# Design review: a minibinder for lasso peptide biosynthesis B2 protein

The target is the lasso peptide biosynthesis B2 protein from Rathayibacter iranicus.

Target sequence: MQHRSYPFFGLDARDAIAAARVISWLPPDRMQLLMRGISRGARPATIAQTQKARDIVCAPSRRCAGQGCVQRSIAVVVLCRMRSSSPNWRTGFGTEPFIAHAWVEADGQPVGEPEAVARYFVAHAVDVDLLSSRLA

Starting binder: EKEIEFKSGNKSARIRLEKAKDDPDKAKVTIEVPGTSVEFEIPEDVANSAFDKVKKLYEEQKPKDSKDSWKAFKKFLFYFVLMIMQHYNEFFQ

A model of the two together, with the target as the first chain:
């Protein structure tokens, strides 16, 4: 049962990976604005949703599976957003040794990361805000 | 030789750039935050470009009485770290 995949999910993954590649090259102020905009109105993603999205973007993309942490984290946010959720997005660094890193969190936990990442200094955070548009 | 210092109350943080001792084409970067610090070396042109952009933004937006410079520090740290990640891939995971 754990090997089921969506056919449309494969197209969504490719689109999320491509969008994340473009976003990962933007200047920081534009990247910040886009990441805040992407998460707007989304429900907070669960750990399971976030981990699944991470697995899906890492399967077809060597960069997302490897050293492309900025692209990977953005692709996870984009893919979750296509399903009306979003994890929290983080950038920061470890200090022993210095390691600059980007990752996603759900329920206050880094998802799919080594345990040390939980102790990294957080330089920037984009949190999911549910924007309430009450028309009723 | 270049430095930006952020103070808020009894907290301070610093980004410092120096020439590397053993490599004339590299700069030593020091980032200090409360409770920790880190030093690393990157190409001097990358370091200078990132530092100068952040310094310019800091000087244009510097709080007058530095009552709340911590928020400004984290913003500029984000810009600095991200620009390094975008231009110097030894620090990507």
């Amino acid at each position: 049962m754990q090997h089921r995949s969506y056919p449309f999910f494969g197209l969504d993954a490719r689109d999320a990976i491509a969008a994340a590649r473009v976003i990962s090259w933007l200047p920081p102020d534009r990247m910040q604005l886009l990441m805040r905009g992407i998460s707007r109105g989304a429900r907070p993603a669960t750990i399971a949703q976030t981990q699944k999205a991470r697995d899906i973007v890492c399967a077809p993309s060597r960069r997302c599976a490897g050293q492309g942490c900025v692209q990977r984290s953005i692709a996870v946010v984009v893919l979750c957003r296509m399903r009306s959720s979003s994890p929290n997005w983080r950038t920061g660094f470890g200090t022993e040794p210095f390691i600059a890193h980007a990752w996603v969190e759900a329920d206050g936990q880094p998802v799919g990361e080594p345990e040390a990442v939980a102790r990294y200094f957080v330089a920037h955070a984009v949190d999911v805000d549910l924007l309430s548009s009450r028309l009723a | 030789e270049k430095e930006i210092e952020f103070k808020s109350g009894n907290k301070s943080a610093r980004i410092r750039l120096e020439k590397a001792k053993d490599d004339p084409d590299k700069a030593k970067v020091t980032i200090e935050v409360p409770g920790t610090s880190v030093e690393f070396e990157i190409p001097e042109d990358v370091a200078n470009s990132a530092f100068d952009k952040v310094k310019k933004l800091y000087e244009e937006q510097k709080p007058k009485d530095s009552k709340d410079s911590w928020k400004a520090f984290k913003k500029f740290l984000f810009y600095f770290v991200l620009m390094i990640m975008q231009h110097y891939n030894e620090f990507f995971q």

All structures and outcomes here are computed predictions, and none has been tested by experiment.

## Step 1: Ile31 to Phe, Lys74 to Ile

Changing binder Ile31 to Phe and Lys74 to Ile is predicted to destabilize the complex severely, so the starting design remains the incumbent, the best so far. Ile31, on strand 3, rests against target Phe93, while Lys74, on helix 2, grazes target Val122 and Ala123. The variant cannot be placed reliably. A ring at position 31 may crowd the interface, but either edit could be responsible.

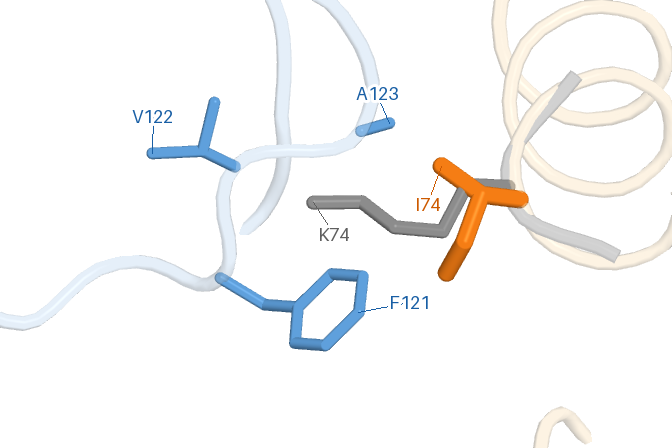
Binder Lys74 to Ile, overlaid on the earlier pose, with the old side chain gray, the new one orange and target Phe121, Val122 and Ala123 blue. These views use one predicted model apiece and draw its polar contacts as dashes; only those that persist from model to model count as bonds in the text.

## Step 2: Phe40 to Asp, Tyr79 to Asn, Gln86 to Tyr

With Phe40 to Asp, Tyr79 to Asn and Gln86 to Tyr, the binder comes out far behind in the prediction. In the incumbent, Phe40 meets target Phe98, Tyr79 covers target Pro28 and Asp29, and Gln86 hydrogen-bonds to the target backbone at Ser24 and Leu26. No dependable pose emerges afterwards. Trading two rings for small polar groups plausibly removes useful packing.

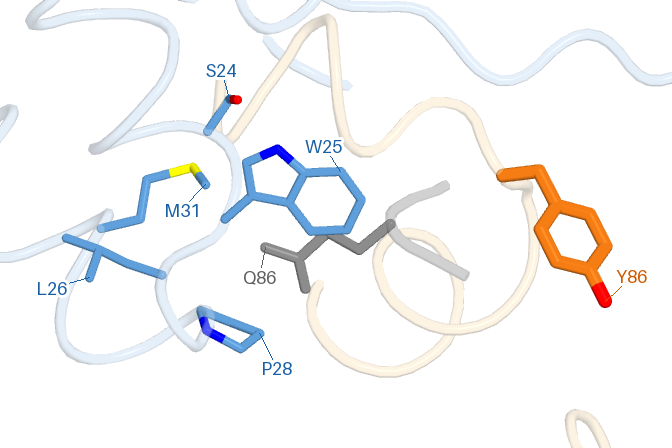
Binder Gln86 to Tyr, overlaid on the earlier pose near target Ser24, Trp25 and Leu26.

## Step 3: Val38 to Thr, Pro63 to Ala, Tyr79 to Arg

Val38 to Thr, Pro63 to Ala and Tyr79 to Arg give a much poorer predicted binder, with no trustworthy placement. Binder Val38 originally sits among target Phe93, Thr95 and Phe98, where a hydroxyl may be costly to bury. Arginine removes the binder ring lying on target Pro28. Pro63 has no steady target contact, though it could help shape its loop.

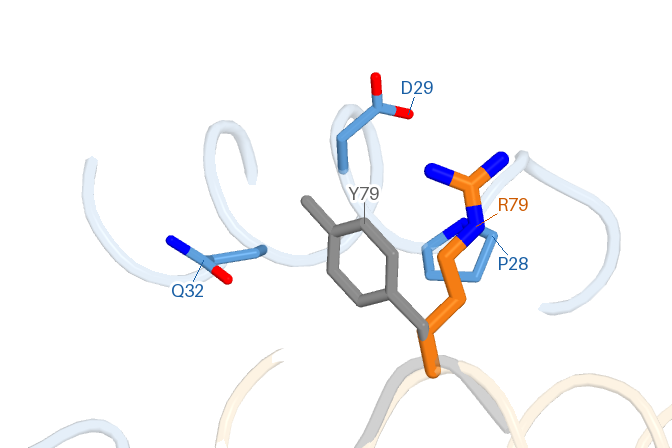
Binder Tyr79 to Arg, overlaid on the earlier pose near target Pro28, Asp29 and Gln32.

## Step 4: Phe91 to Ile, Gln93 to Val

For Phe91 to Ile and Gln93 to Val, the predicted effect is strongly negative. These residues in the binder's tail originally lean on target Phe98 and Ile99, respectively. Two beta-branched side chains might keep the tail from settling there, but the variant's pose is too uncertain to tell.

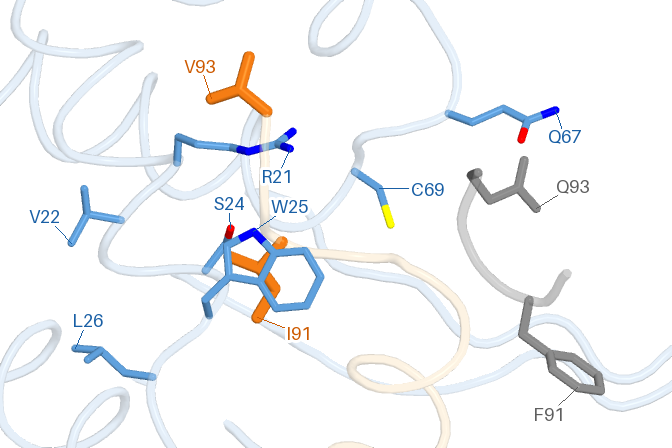
Binder Phe91 to Ile and Gln93 to Val, overlaid on the earlier pose with target Arg21, Trp25 and Gln67.

## Step 5: Ile31 to Leu, Thr36 to Lys

After Ile31 to Leu and Thr36 to Lys, the modelled interface improves, and both edits enter the incumbent. Leu31 keeps the contact with target Phe93 and also reaches Phe98. Lys36 lies against target Thr95, which threonine only brushed. Leucine's different branching and lysine's longer chain seem to fit this patch better, although binder Leu77 loses target Ala123. Neither edit can be credited alone.

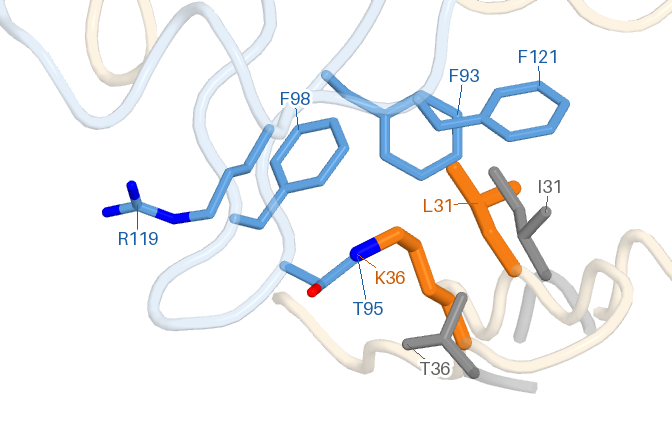
Binder Ile31 to Leu and Thr36 to Lys beside target Phe93, Thr95 and Phe98.

## Step 6: Lys11 to Asn, Lys74 to Ala

Pairing Lys11 to Asn with Lys74 to Ala puts the design far behind the new incumbent in the prediction. Binder Lys11 makes no consistent target contact, whereas Lys74 rests on target Phe121. The variant has no reliable pose. Shortening position 74 is the likelier cause, since alanine lacks the methylene chain that lysine can lay against a ring.

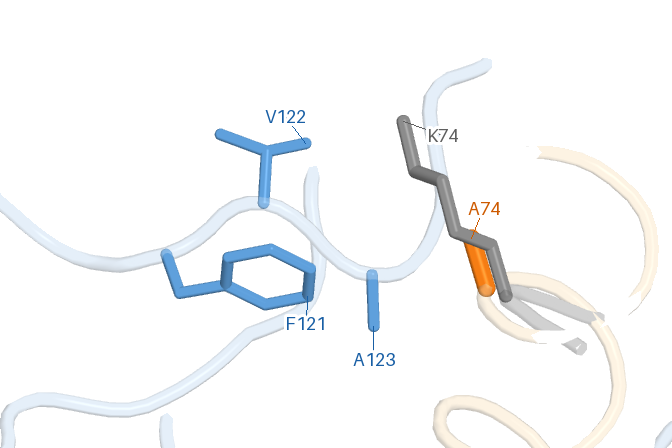
Binder Lys74 to Ala, overlaid on the earlier pose near target Phe121, Val122 and Ala123.

## Step 7: Lys11 to Asn, Pro34 to Asp, Val81 to Met

Together, Lys11 to Asn, Pro34 to Asp and Val81 to Met are predicted to stabilize the complex greatly, and all three are carried forward. Where binder Val81 reaches only target Phe93, Met81 spans Phe93, Phe98, Ile99 and Ala100. Asp34 just touches target Phe121, and Asn11 stays off the interface.

The pose also shifts. Binder Val33 gains target Phe93, Thr95 and Phe98, while binder Leu31, Val38 and Phe40 lose those same residues, respectively. A long, flexible methionine filling nonpolar space is an attractive explanation, but replacing the loop proline may also help strand 3 settle.

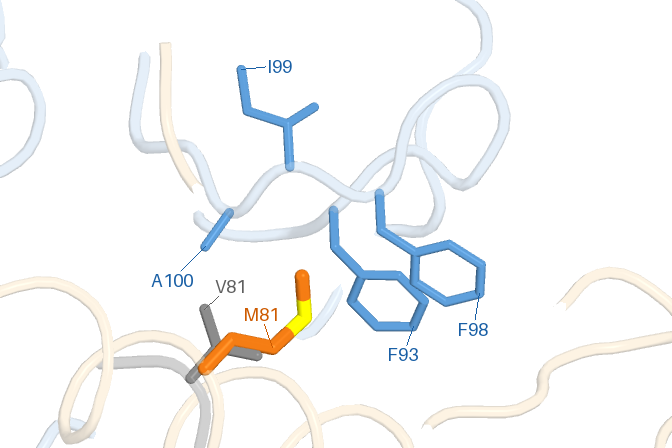
Binder Val81 to Met against target Phe93, Phe98, Ile99 and Ala100, with the old binder overlaid on the new pose.

## Step 8: Lys2 to Arg, Phe91 to Leu

Lys2 to Arg and Phe91 to Leu leave the prediction about level, so the incumbent stands. Binder position 2 does not engage the target in either form. Leu91 sits more fully on target Phe98 and forms a backbone-to-backbone hydrogen bond with target Ala100, but binder Phe92 loses target Ile99. These changes may cancel.

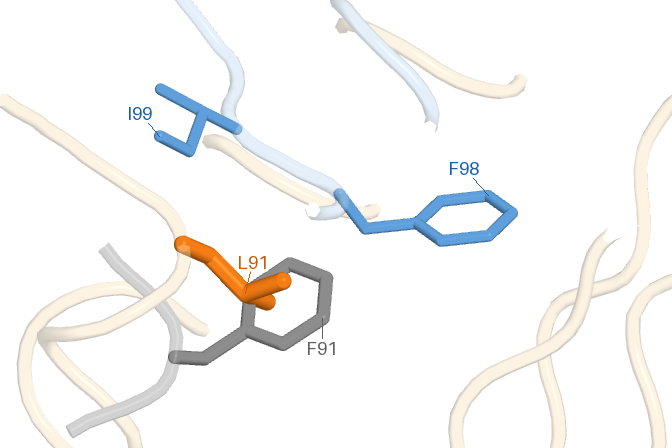
Binder Phe91 to Leu beside target Phe98 and Ile99.

## Step 9: Leu31 to Arg, Val38 to Glu

With Leu31 to Arg and Val38 to Glu, the modelled interface deteriorates sharply. Both original binder residues press against target Phe98, and the variant finds no convincing placement. Charged groups probably lose too much hydration on this nonpolar surface, and they could also disturb the binder's own sheet.

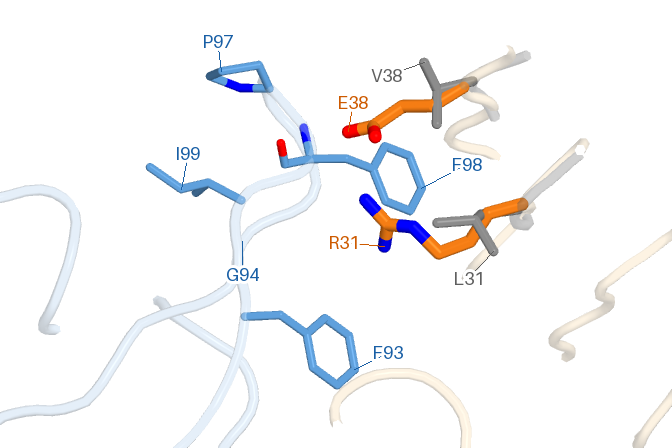
Binder Leu31 to Arg and Val38 to Glu, overlaid on the earlier pose near target Phe93, Phe98 and Ile99.

## Step 10: Glu5 to Val, Lys74 to Ala, Leu82 to His

Combining Glu5 to Val, Lys74 to Ala and Leu82 to His yields a poorer predicted binder. The incumbent's Lys74 lies along target Phe93, Phe121 and Ala123 and hydrogen-bonds to the backbone of Val122. Alanine loses that bond and the Phe121 contact, while binder Lys36 and Met81 lose target Phe98.

His82 rests on target Pro28 and adds a hydrogen bond to the target's Ser24 backbone, apparently too little to compensate. Binder position 5 stays out of contact. As in step 6, suspicion falls on losing Lys74, though that edit is not isolated.

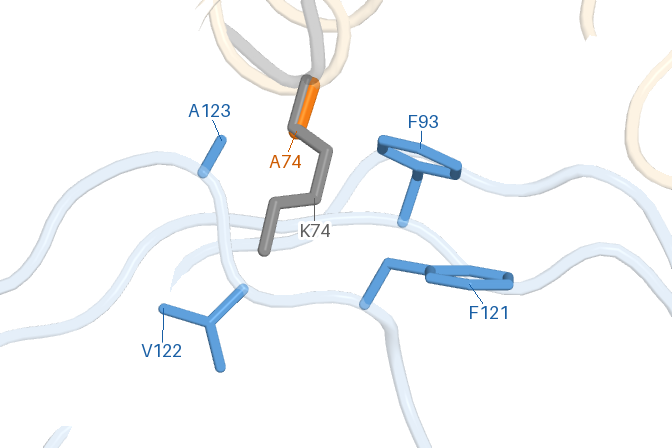
Binder Lys74 to Ala beside target Phe93, Phe121, Val122 and Ala123.

## Step 11: Glu32 to Lys, Phe91 to Ala

The predicted effect of Glu32 to Lys and Phe91 to Ala is roughly neutral, and neither is kept. Binder position 32 skims target Phe98 with either charge, and Ala91 gives up a marginal contact with the same ring. Binder Phe91 thus looks dispensable in this pose, so step 4 may reflect the earlier pose, isoleucine's shape or the accompanying edit.

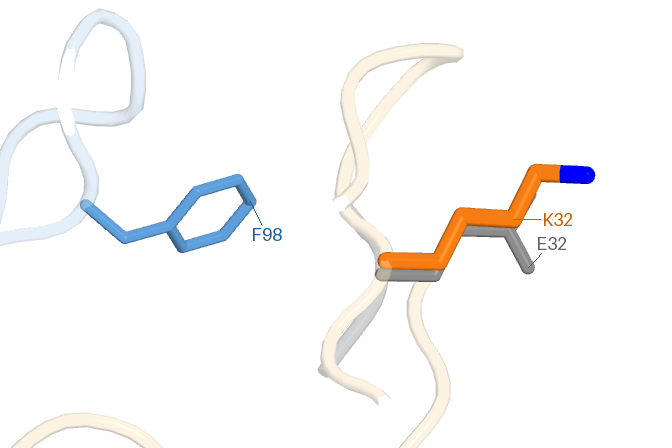
Binder Glu32 to Lys beside target Phe98.

## Step 12: Phe78 to Tyr, Gln86 to Trp

Phe78 to Tyr with Gln86 to Trp is predicted to destabilize the complex heavily. Binder Phe78 nestles among target Pro28, Thr91, Gly92, Ala100, Ala123 and His124, while Gln86 no longer has a steady partner. The variant cannot be positioned with confidence. Such an enclosed site may lack room for a hydroxyl, though tryptophan's bulk could also interfere.

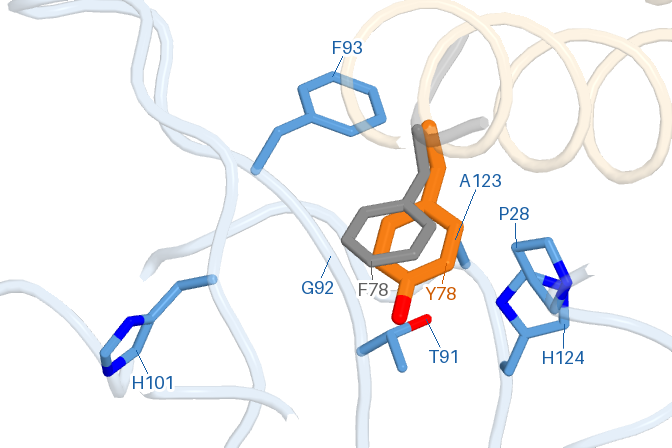
Binder Phe78 to Tyr, overlaid on the earlier pose among target Pro28, Thr91, Gly92, Ala123 and His124.

## Step 13: Phe78 to Tyr, Asn89 to Leu

When Phe78 to Tyr is paired with Asn89 to Leu, the design comes out far behind in the prediction, again without a credible pose. Binder Asn89 only grazes target Gln67 in the incumbent. The shared tyrosine is therefore the leading suspect, perhaps because its hydroxyl clashes or is buried without a hydrogen-bond partner.

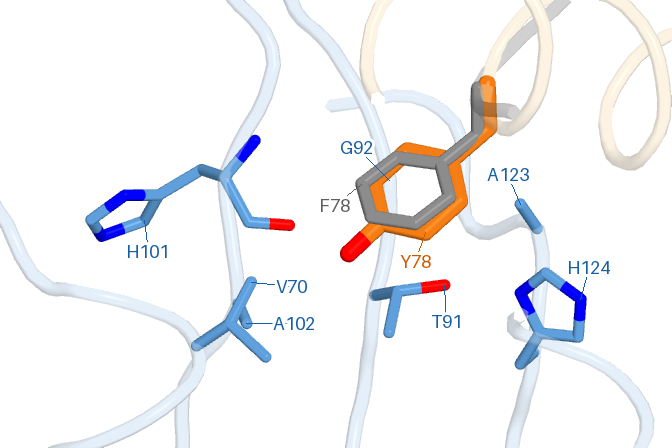
Binder Phe78 to Tyr, overlaid on the earlier pose among target Val70, Thr91, Gly92, His101 and His124.

## Step 14: Lys71 to Glu, Leu77 to Met, Tyr79 to Thr

Lys71 to Glu, Leu77 to Met and Tyr79 to Thr produce a comparable predicted binder, leaving the incumbent in place. Binder position 71 has no lasting contact, and Met77 preserves the packing against target Phe93. Thr79 keeps target Pro28 but loses Pro27, and binder Phe92 slips off target Ile99. A ring at position 79 appears optional here, which cautions against blaming steps 2 and 3 on its removal alone.

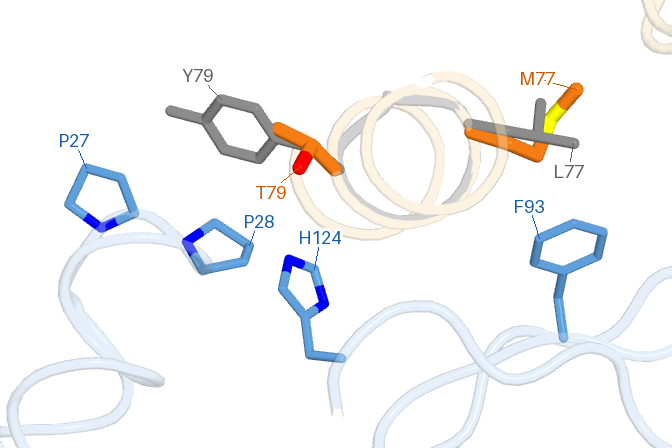
Binder Tyr79 to Thr and Leu77 to Met beside target Pro27, Pro28, Phe93 and His124.

## Step 15: Ser37 to Ile, Leu82 to Trp, Gln86 to Trp

After Ser37 to Ile, Leu82 to Trp and Gln86 to Trp, the design roughly ties in the prediction and is not adopted. Trp82 spreads across target Trp25 through Pro28, and binder Phe91 gains a backbone hydrogen bond with target Ala100. However, binder Leu31 and Met81 lose target Phe98, and Met81 also loses target Ile99, possibly offsetting the gains.

Ile37, like serine, only brushes target Phe98. Trp86 finds no steady partner yet is tolerated, further implicating Tyr78 in step 12.

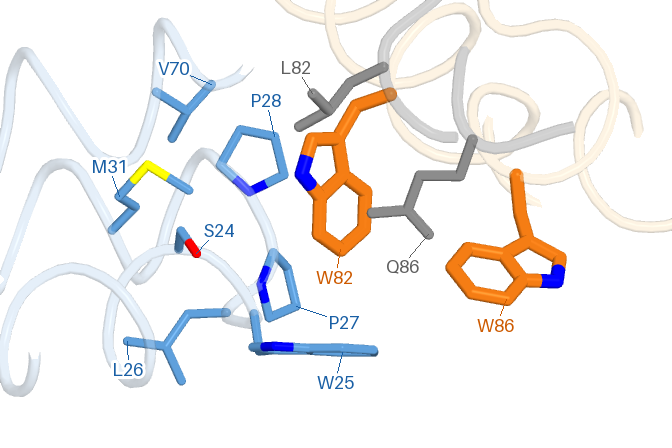
Binder Leu82 to Trp and Gln86 to Trp beside target Trp25, Leu26, Pro27 and Pro28.

## Step 16: Lys36 to Arg, Phe92 to Tyr, Gln93 to Glu

Under Lys36 to Arg, Phe92 to Tyr and Gln93 to Glu, the modelled interface deteriorates greatly. Binder Lys36 lies against target Thr95, Glu96 and Phe98 and forms a salt bridge with Glu96; Arg36 keeps none of this. Binder position 92 moves from target Ile99 to Gln67, and Glu93 forms salt bridges with target Arg21 and Arg63.

The pose shifts, and despite some new packing, binder Val33, Lys74 and Lys75 lose target Phe98, Phe93 and Ala123, respectively. The tail's new partners may draw the binder away from a better fit.

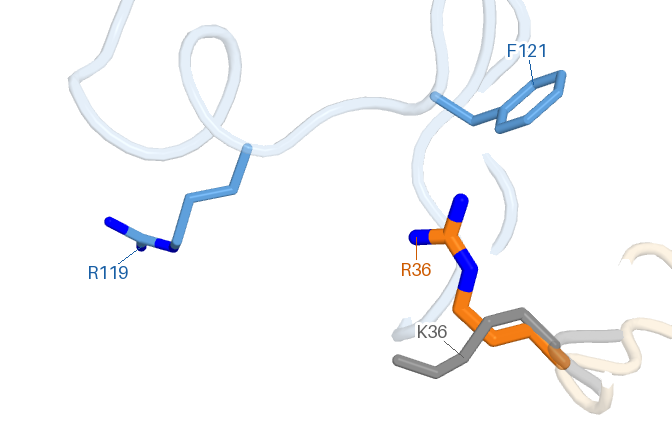
Binder Lys36 to Arg near target Arg119 and Phe121, with the old binder overlaid on the new pose.

## What the predictions favor

The best design is the incumbent from step 7, a far better predicted binder than the start, with a confidently modelled interface. It carries Lys11 to Asn, Ile31 to Leu, Pro34 to Asp, Thr36 to Lys and Val81 to Met.

Final binder: EKEIEFKSGNNSARIRLEKAKDDPDKAKVTLEVDGKSVEFEIPEDVANSAFDKVKKLYEEQKPKDSKDSWKAFKKFLFYFMLMIMQHYNEFFQ

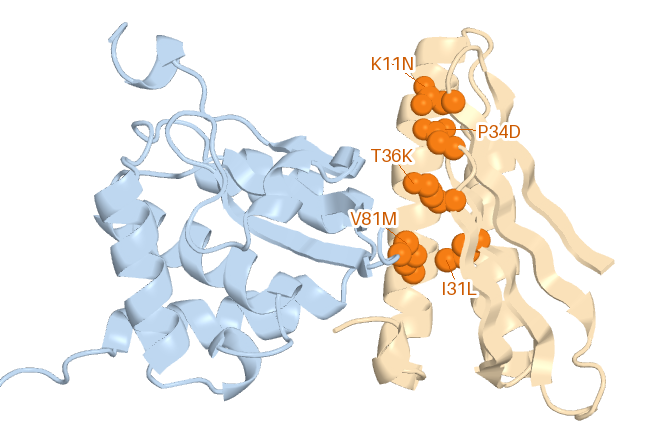
The final complex, with the target pale blue, the binder pale orange and side chains changed from the start as orange spheres.

The predictions favor nonpolar cover over target Phe93 and Phe98, supplied by binder Leu31, Val33, Val38, Leu77 and the long side chain of Met81. They favor phenylalanine at binder position 78, and lysines that combine packing with a polar bond: Lys74 to the target's Val122 backbone and Lys36 to target Glu96. Around this core, binder Trp70 meets target Phe121, Lys75 meets target Ala123 and His124, Tyr79 covers target Pro27 and Pro28, and Phe92 rests on target Ile99.

Binder positions 77, 79, 82, 86 and 91 accept some substitutions without predicted gain. Since every step combines edits, the cautions are inferences: avoid charge at positions 31 and 38, a hydroxyl on the ring at 78, a shortened side chain at 74, and new peripheral contacts that come at the expense of the central nonpolar packing.